# An antibody Fv against plasmid maintenance system killer protein

The site on plasmid maintenance system killer protein posed a mixed chemical problem: acidic and basic side chains lay beside nonpolar groups and exposed backbone. A binder had to cover that surface while compensating the polar groups it took away from water.

Target sequence: MIASFGDKATRDVFDGTDSKEARSIPKELWRVAHRKLDMLDAARDLMDLRAPPSNHLEKLKGDSAGFWSIRVNEQYRVIFRFANGNADEVRIVDYH

Starting Fv: VH: QVQLQESGPGLVKPSQTLSLTCSFSGFSIDEEHQLSGWIRQPSGKGLEWLAYIDSWKAKTYNPSLKSRLTISKDTSKNQVSLKITSVTAADTAVYFCAREDSVGIAYWGQGTLVTVSS VL: DIQMTQSTSSLSASVGDRVTITCRASQRVGFWFAWYQQKPGKAVKLLIYYYSSLKSGVPSRFSGSGSGTDYTLTISSLQQEDFATYFCQQSEKNPPTFGQGTKLEIK

All structures and binding outcomes here came from computation, not experiment. Numbering is sequential along each chain, and residues without a VH or VL label belong to the target.

## CDR-L1 and the target's Gly16 loop

Design 1 changed VL Phe31 to Ser, which our calculations indicated strongly disfavored complex formation. In the starting design, this CDR-L1 residue lay against Gly16, Thr17, Asp18 and Trp30, and its backbone hydrogen-bonded to that of Gly16. The serine variant could not be placed reliably on the target. Serine offers the same backbone groups, so losing the broad aromatic surface was the likely cause.

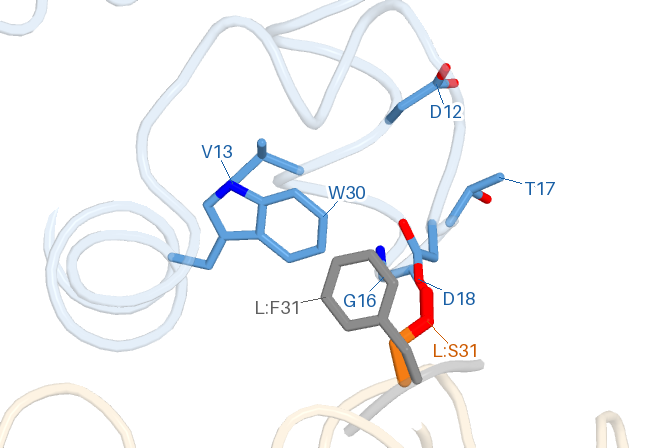
VL Phe31 to Ser, with the old side chain gray, the new one orange, and target residues including Gly16, Thr17, Asp18 and Trp30 blue. Only one of the repeated predictions is pictured each time, with dashes for its possible hydrogen bonds; the description keeps to bonds found in a majority of the models.

Design 2 combined VL Gly30 to Ser with VL Phe31 to Ser, and predicted affinity was severely compromised relative to the start. VL Gly30 had only grazed Gly16. No dependable complex emerged, and removing the neighboring ring was already enough to explain that. The starting design remained the best so far.

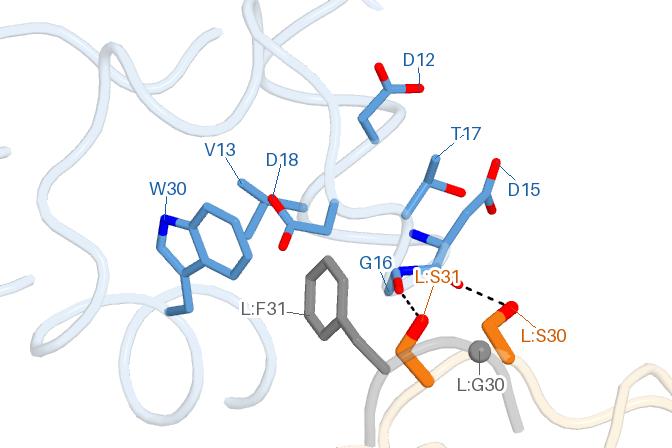
VL Gly30 to Ser and VL Phe31 to Ser, beside target Asp15, Gly16, Thr17 and Trp30.

## CDR-H2 and CDR-H3

With VH Trp56 to Asp and VH Val103 to Thr, design 3 was predicted to bind more avidly, and it became the best design so far. In CDR-H2, the tryptophan had rested on Ser54 and hydrogen-bonded to it. The smaller aspartate kept a bond to Ser54 and packed against Pro52. In CDR-H3, the valine had made no lasting contact, whereas VH Thr103 bonded to Arg31 through its backbone, as VH Ser102 now did too.

Arg31 lost its bond to the VL Ser91 backbone, and its salt bridge with VH Glu100 gave way to packing. Elsewhere, VH Glu32 gained a salt bridge with Arg71. The rearrangement around Arg31 may have helped, but neither substitution was tested alone.

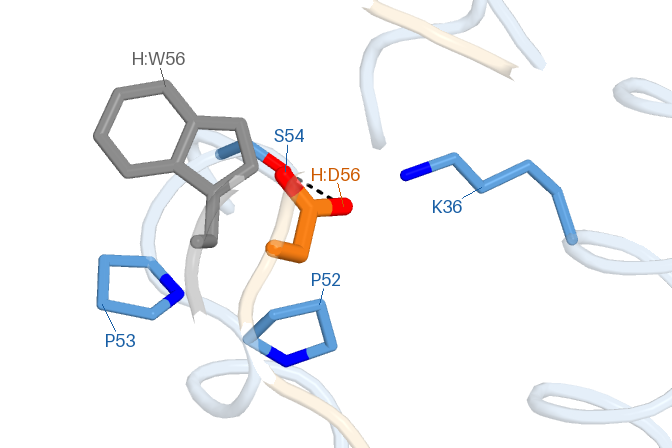
VH Trp56 to Asp, near target Lys36, Pro52, Pro53 and Ser54.

## CDR-L1 and CDR-H1

Design 4 made VL Gly30 to Leu and VL Phe31 to Ser, a pair calculated to disfavor the complex heavily compared with design 3. The glycine had brushed Asp15 and Gly16, and the variant had no trustworthy pose. A nonpolar side chain next door evidently could not stand in for the ring.

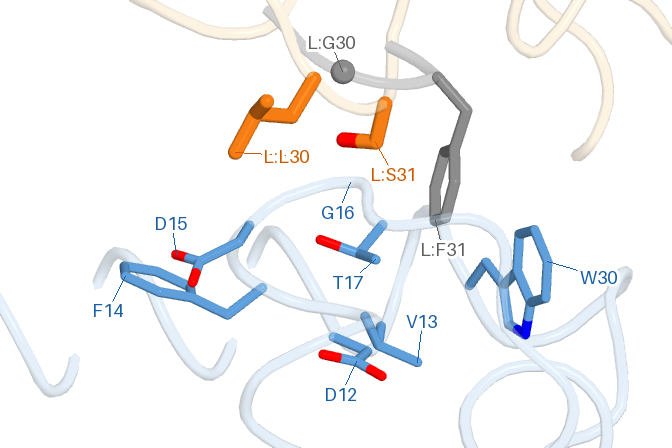
VL Gly30 to Leu and VL Phe31 to Ser, laid onto the earlier design's pose beside target Asp15, Gly16 and Trp30.

For design 5, VL Phe31 to Asn, predicted affinity was greatly compromised. No convincing binding mode was found. Asparagine is larger than serine but still polar, and probably could not replace the phenyl ring's packing across the Gly16 loop and Trp30.

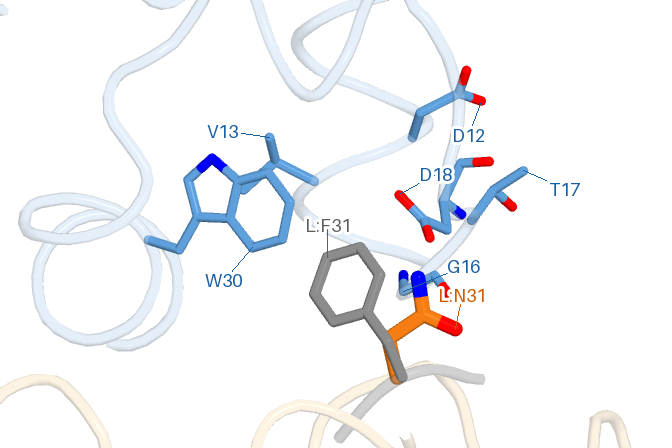
VL Phe31 to Asn, laid onto the earlier design's pose near target Gly16, Thr17, Asp18 and Trp30.

With VH Leu35 to Arg and VL Gly30 to Pro, design 6 was expected to bind far less avidly. The CDR-H1 leucine had packed against target Arg35, so arginine may have brought like charges together, while proline could have distorted CDR-L1. With no reliable pose, the two effects could not be separated.

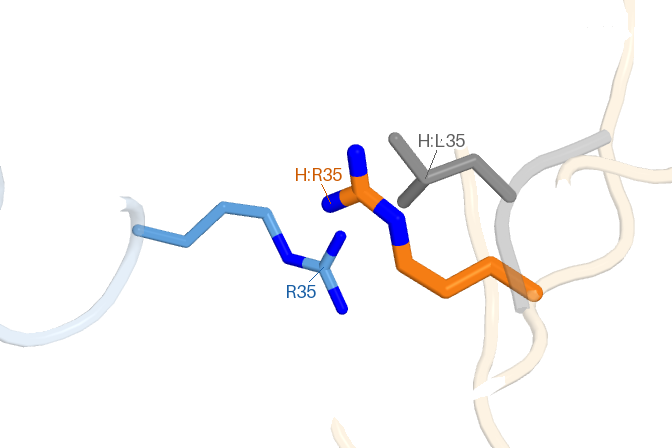
VH Leu35 to Arg, beside target Arg35.

## The aromatic residues around target Trp30

Design 7 changed VL Tyr50 to Trp, which our calculations indicated disfavored complex formation. The CDR-L2 tyrosine had hydrogen-bonded to the Lys27 backbone and lain against Lys27, Trp30 and Arg31. Tryptophan, bulkier and without a hydroxyl, kept only the packing with Lys27 and Trp30. Arg31 also left the CDR-H3 backbone and resumed its earlier bonds to VH Glu100 and VL Ser91, suggesting that tyrosine helped position it.

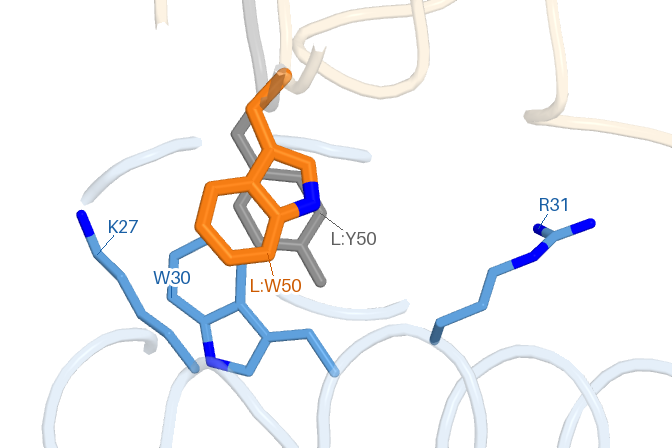
VL Tyr50 to Trp, with target Lys27, Trp30 and Arg31.

Design 8 paired VL Phe31 to Asn with VL Tyr50 to Leu, and modelled affinity fell sharply. The asparagine hydrogen-bonded to the Asp15 backbone and to Thr17, and both new residues touched Gly16, but neither reached Trp30. Contacts shifted elsewhere too: VH His33 met Leu29, VH Asp56 lost its bond to Ser54, and the CDR-H3 backbone released Arg31. The new polar bonds apparently did not make up for these losses.

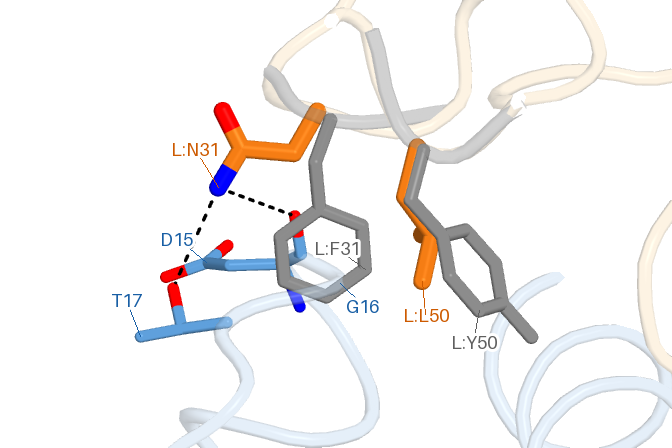
VL Phe31 to Asn and VL Tyr50 to Leu, with the old binder laid onto the new pose near target Asp15, Gly16 and Thr17.

## CDR-H2 and the light-chain aromatics

With VH Asp56 to Tyr and VL Trp32 to Glu, design 9 was predicted to bind much less avidly than design 3. VL Trp32 had nestled among Val13, Trp30, Arg31 and His34 and bonded to the Val13 backbone. The variant gave no credible complex. A carboxylate probably suited that niche poorly, though tyrosine may also have disturbed the contacts with Pro52 and Ser54.

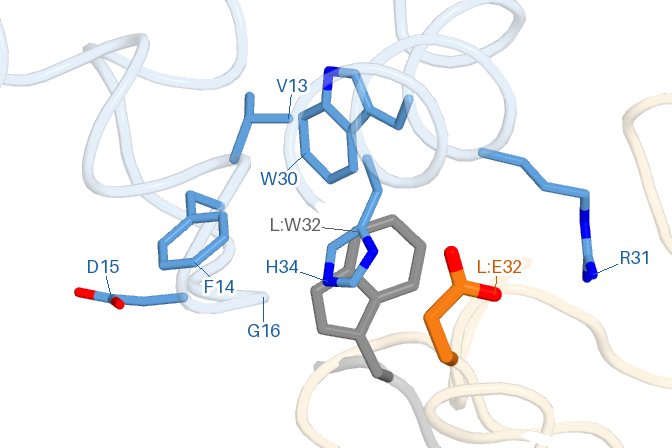
VL Trp32 to Glu, among target Val13, Phe14, Trp30, Arg31 and His34.

Design 10 made VH Ala58 to Gln and VL Tyr51 to Ala, which together favored complex formation in our calculations. The glutamine reached Pro52, where alanine had made no stable contact. Trimming VL Tyr51 gave up packing and a hydrogen bond with Asp18, while VL Tyr50 traded its packing against Arg31 for a bond to that residue's backbone. Either substitution could have driven the gain, and both were carried forward in the new best design so far.

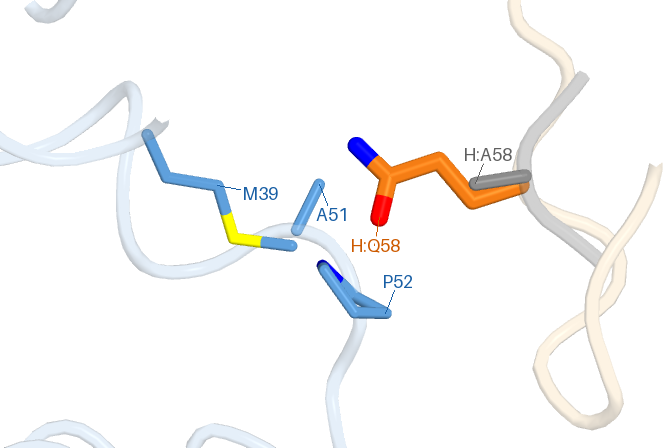
VH Ala58 to Gln, near target Met39, Ala51 and Pro52.

## CDR-L1 and CDR-L3 near target Asp15 and His34

For design 11, VL Gly30 to Ser alone, predicted affinity was severely compromised. Where glycine had hardly touched the target, serine bonded to the Asp15 backbone and pressed against Gly16. However, VL Arg28 lost its bond to Thr17, and VL Trp32 lost both its bond and its packing with Val13. Glycine's small size or backbone freedom probably let these neighbors seat properly.

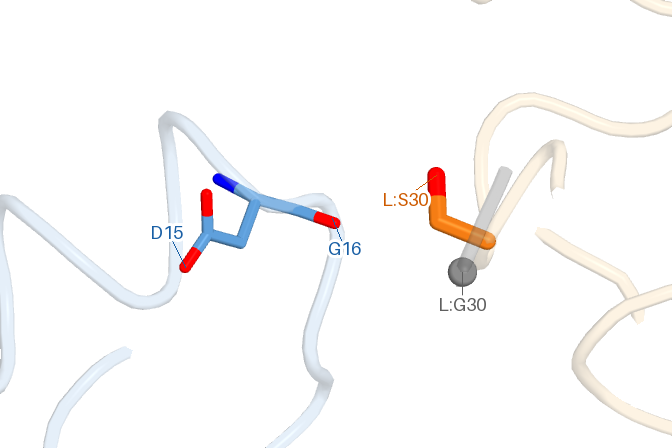
VL Gly30 to Ser, beside target Asp15 and Gly16.

With VL Trp32 to Val, design 12 was expected to bind far less avidly than design 10. The tryptophan had bonded to the backbones of Val13 and Phe14 and contacted Val13, Gly16, Trp30, Arg31 and His34. Valine touched only Arg31, and nearby hydrogen bonds to Arg31 and His34 disappeared. The niche seemed to need the indole's size and hydrogen-bond donor as well as its nonpolar character.

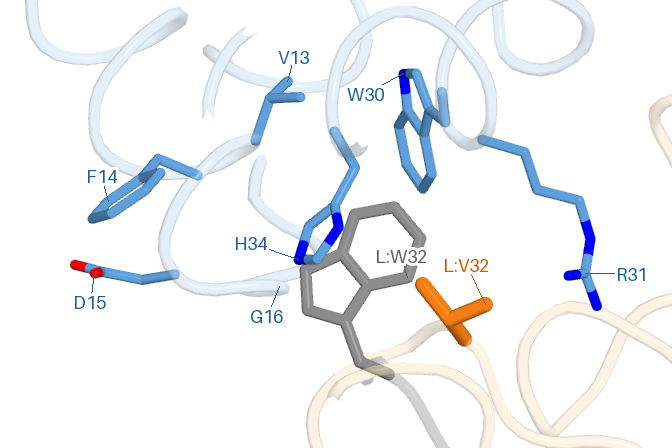
VL Trp32 to Val, among target Val13, Phe14, Trp30, Arg31 and His34.

Design 13 changed VL Glu92 to Lys, which was calculated to favor complex formation, making it the best design so far. This CDR-L3 residue kept its backbone bond to His34 and now also lay against Asp15. VL Tyr50 returned to packing against Arg31, and VL Trp32 lost contact with Gly16. Reversing the charge near an aspartate plausibly eased repulsion, although no salt bridge appeared.

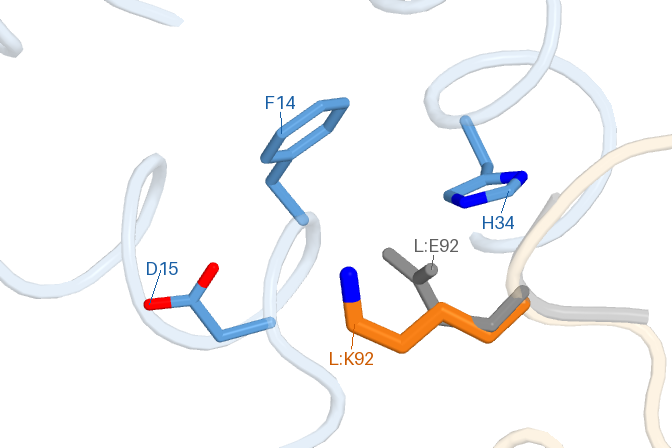
VL Glu92 to Lys, with target Phe14, Asp15 and His34.

## CDR-H1 and the edge of CDR-L2

Design 14 combined VH His33 to Gly with VL Ser53 to Asp, leaving predicted affinity essentially unaltered. The histidine's packing against Val32 and bond to the Val72 backbone were replaced by a bond from the glycine backbone to Arg35. The aspartate formed a salt bridge with Lys27, which serine had only skimmed. Gains and losses may have cancelled, or both may have been small, and neither substitution was kept.

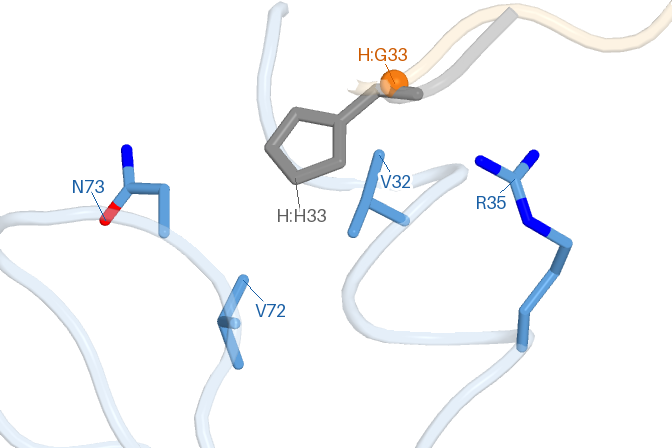
VH His33 to Gly, near target Val32, Arg35, Val72 and Asn73.

With VL Ser53 to Thr, design 15 was predicted to bind about as well as design 13, and it was not adopted. Threonine, like serine, scarcely reached Lys27, as might be expected at a tolerant edge position. VL Tyr50 lost its packing against Arg31 at no evident cost.

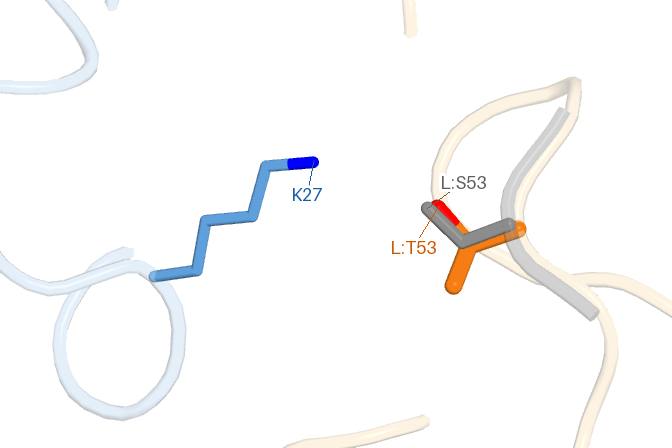
VL Ser53 to Thr, beside target Lys27.

## The whole interface

Design 13 was the best overall, with a confidently modelled interface and predicted binding far better than the start. It carried VH Trp56 to Asp, VH Ala58 to Gln, VH Val103 to Thr, VL Tyr51 to Ala and VL Glu92 to Lys.

Final Fv: VH: QVQLQESGPGLVKPSQTLSLTCSFSGFSIDEEHQLSGWIRQPSGKGLEWLAYIDSDKQKTYNPSLKSRLTISKDTSKNQVSLKITSVTAADTAVYFCAREDSTGIAYWGQGTLVTVSS VL: DIQMTQSTSSLSASVGDRVTITCRASQRVGFWFAWYQQKPGKAVKLLIYYASSLKSGVPSRFSGSGSGTDYTLTISSLQQEDFATYFCQQSKKNPPTFGQGTKLEIK

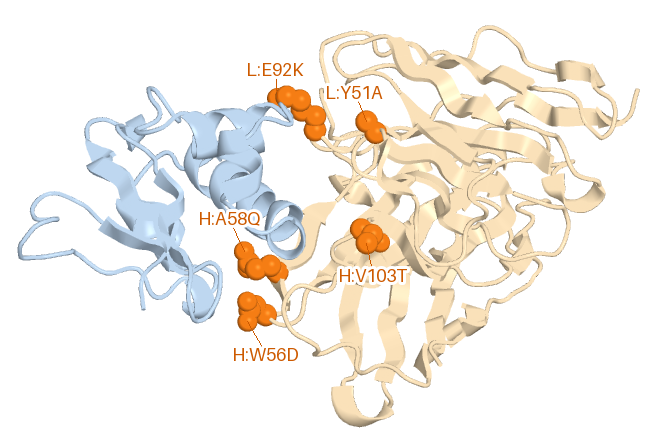
The final complex, with the target pale blue, the binder pale orange, and side chains that differ from the start as orange spheres.

The predictions favored an aromatic core around target Trp30: VL Phe31 across the Gly16 loop, VL Trp32 between Val13 and His34, and VL Tyr50 bonded to the Lys27 backbone. They also favored glycine at VL position 30 and lysine over glutamate at VL position 92. In the heavy chain, they preferred VH Asp56 and VH Gln58 near Pro52 and VH Thr103 with its backbone toward Arg31, though each arrived as part of a pair. VL Tyr51 was dispensable in the pair tested, and VL position 53 tolerated change. The substitutions to avoid were smaller or polar replacements for VL Phe31 and VL Trp32, a bulkier ring at VL position 50, and a side chain at VL position 30, even one that added a hydrogen bond.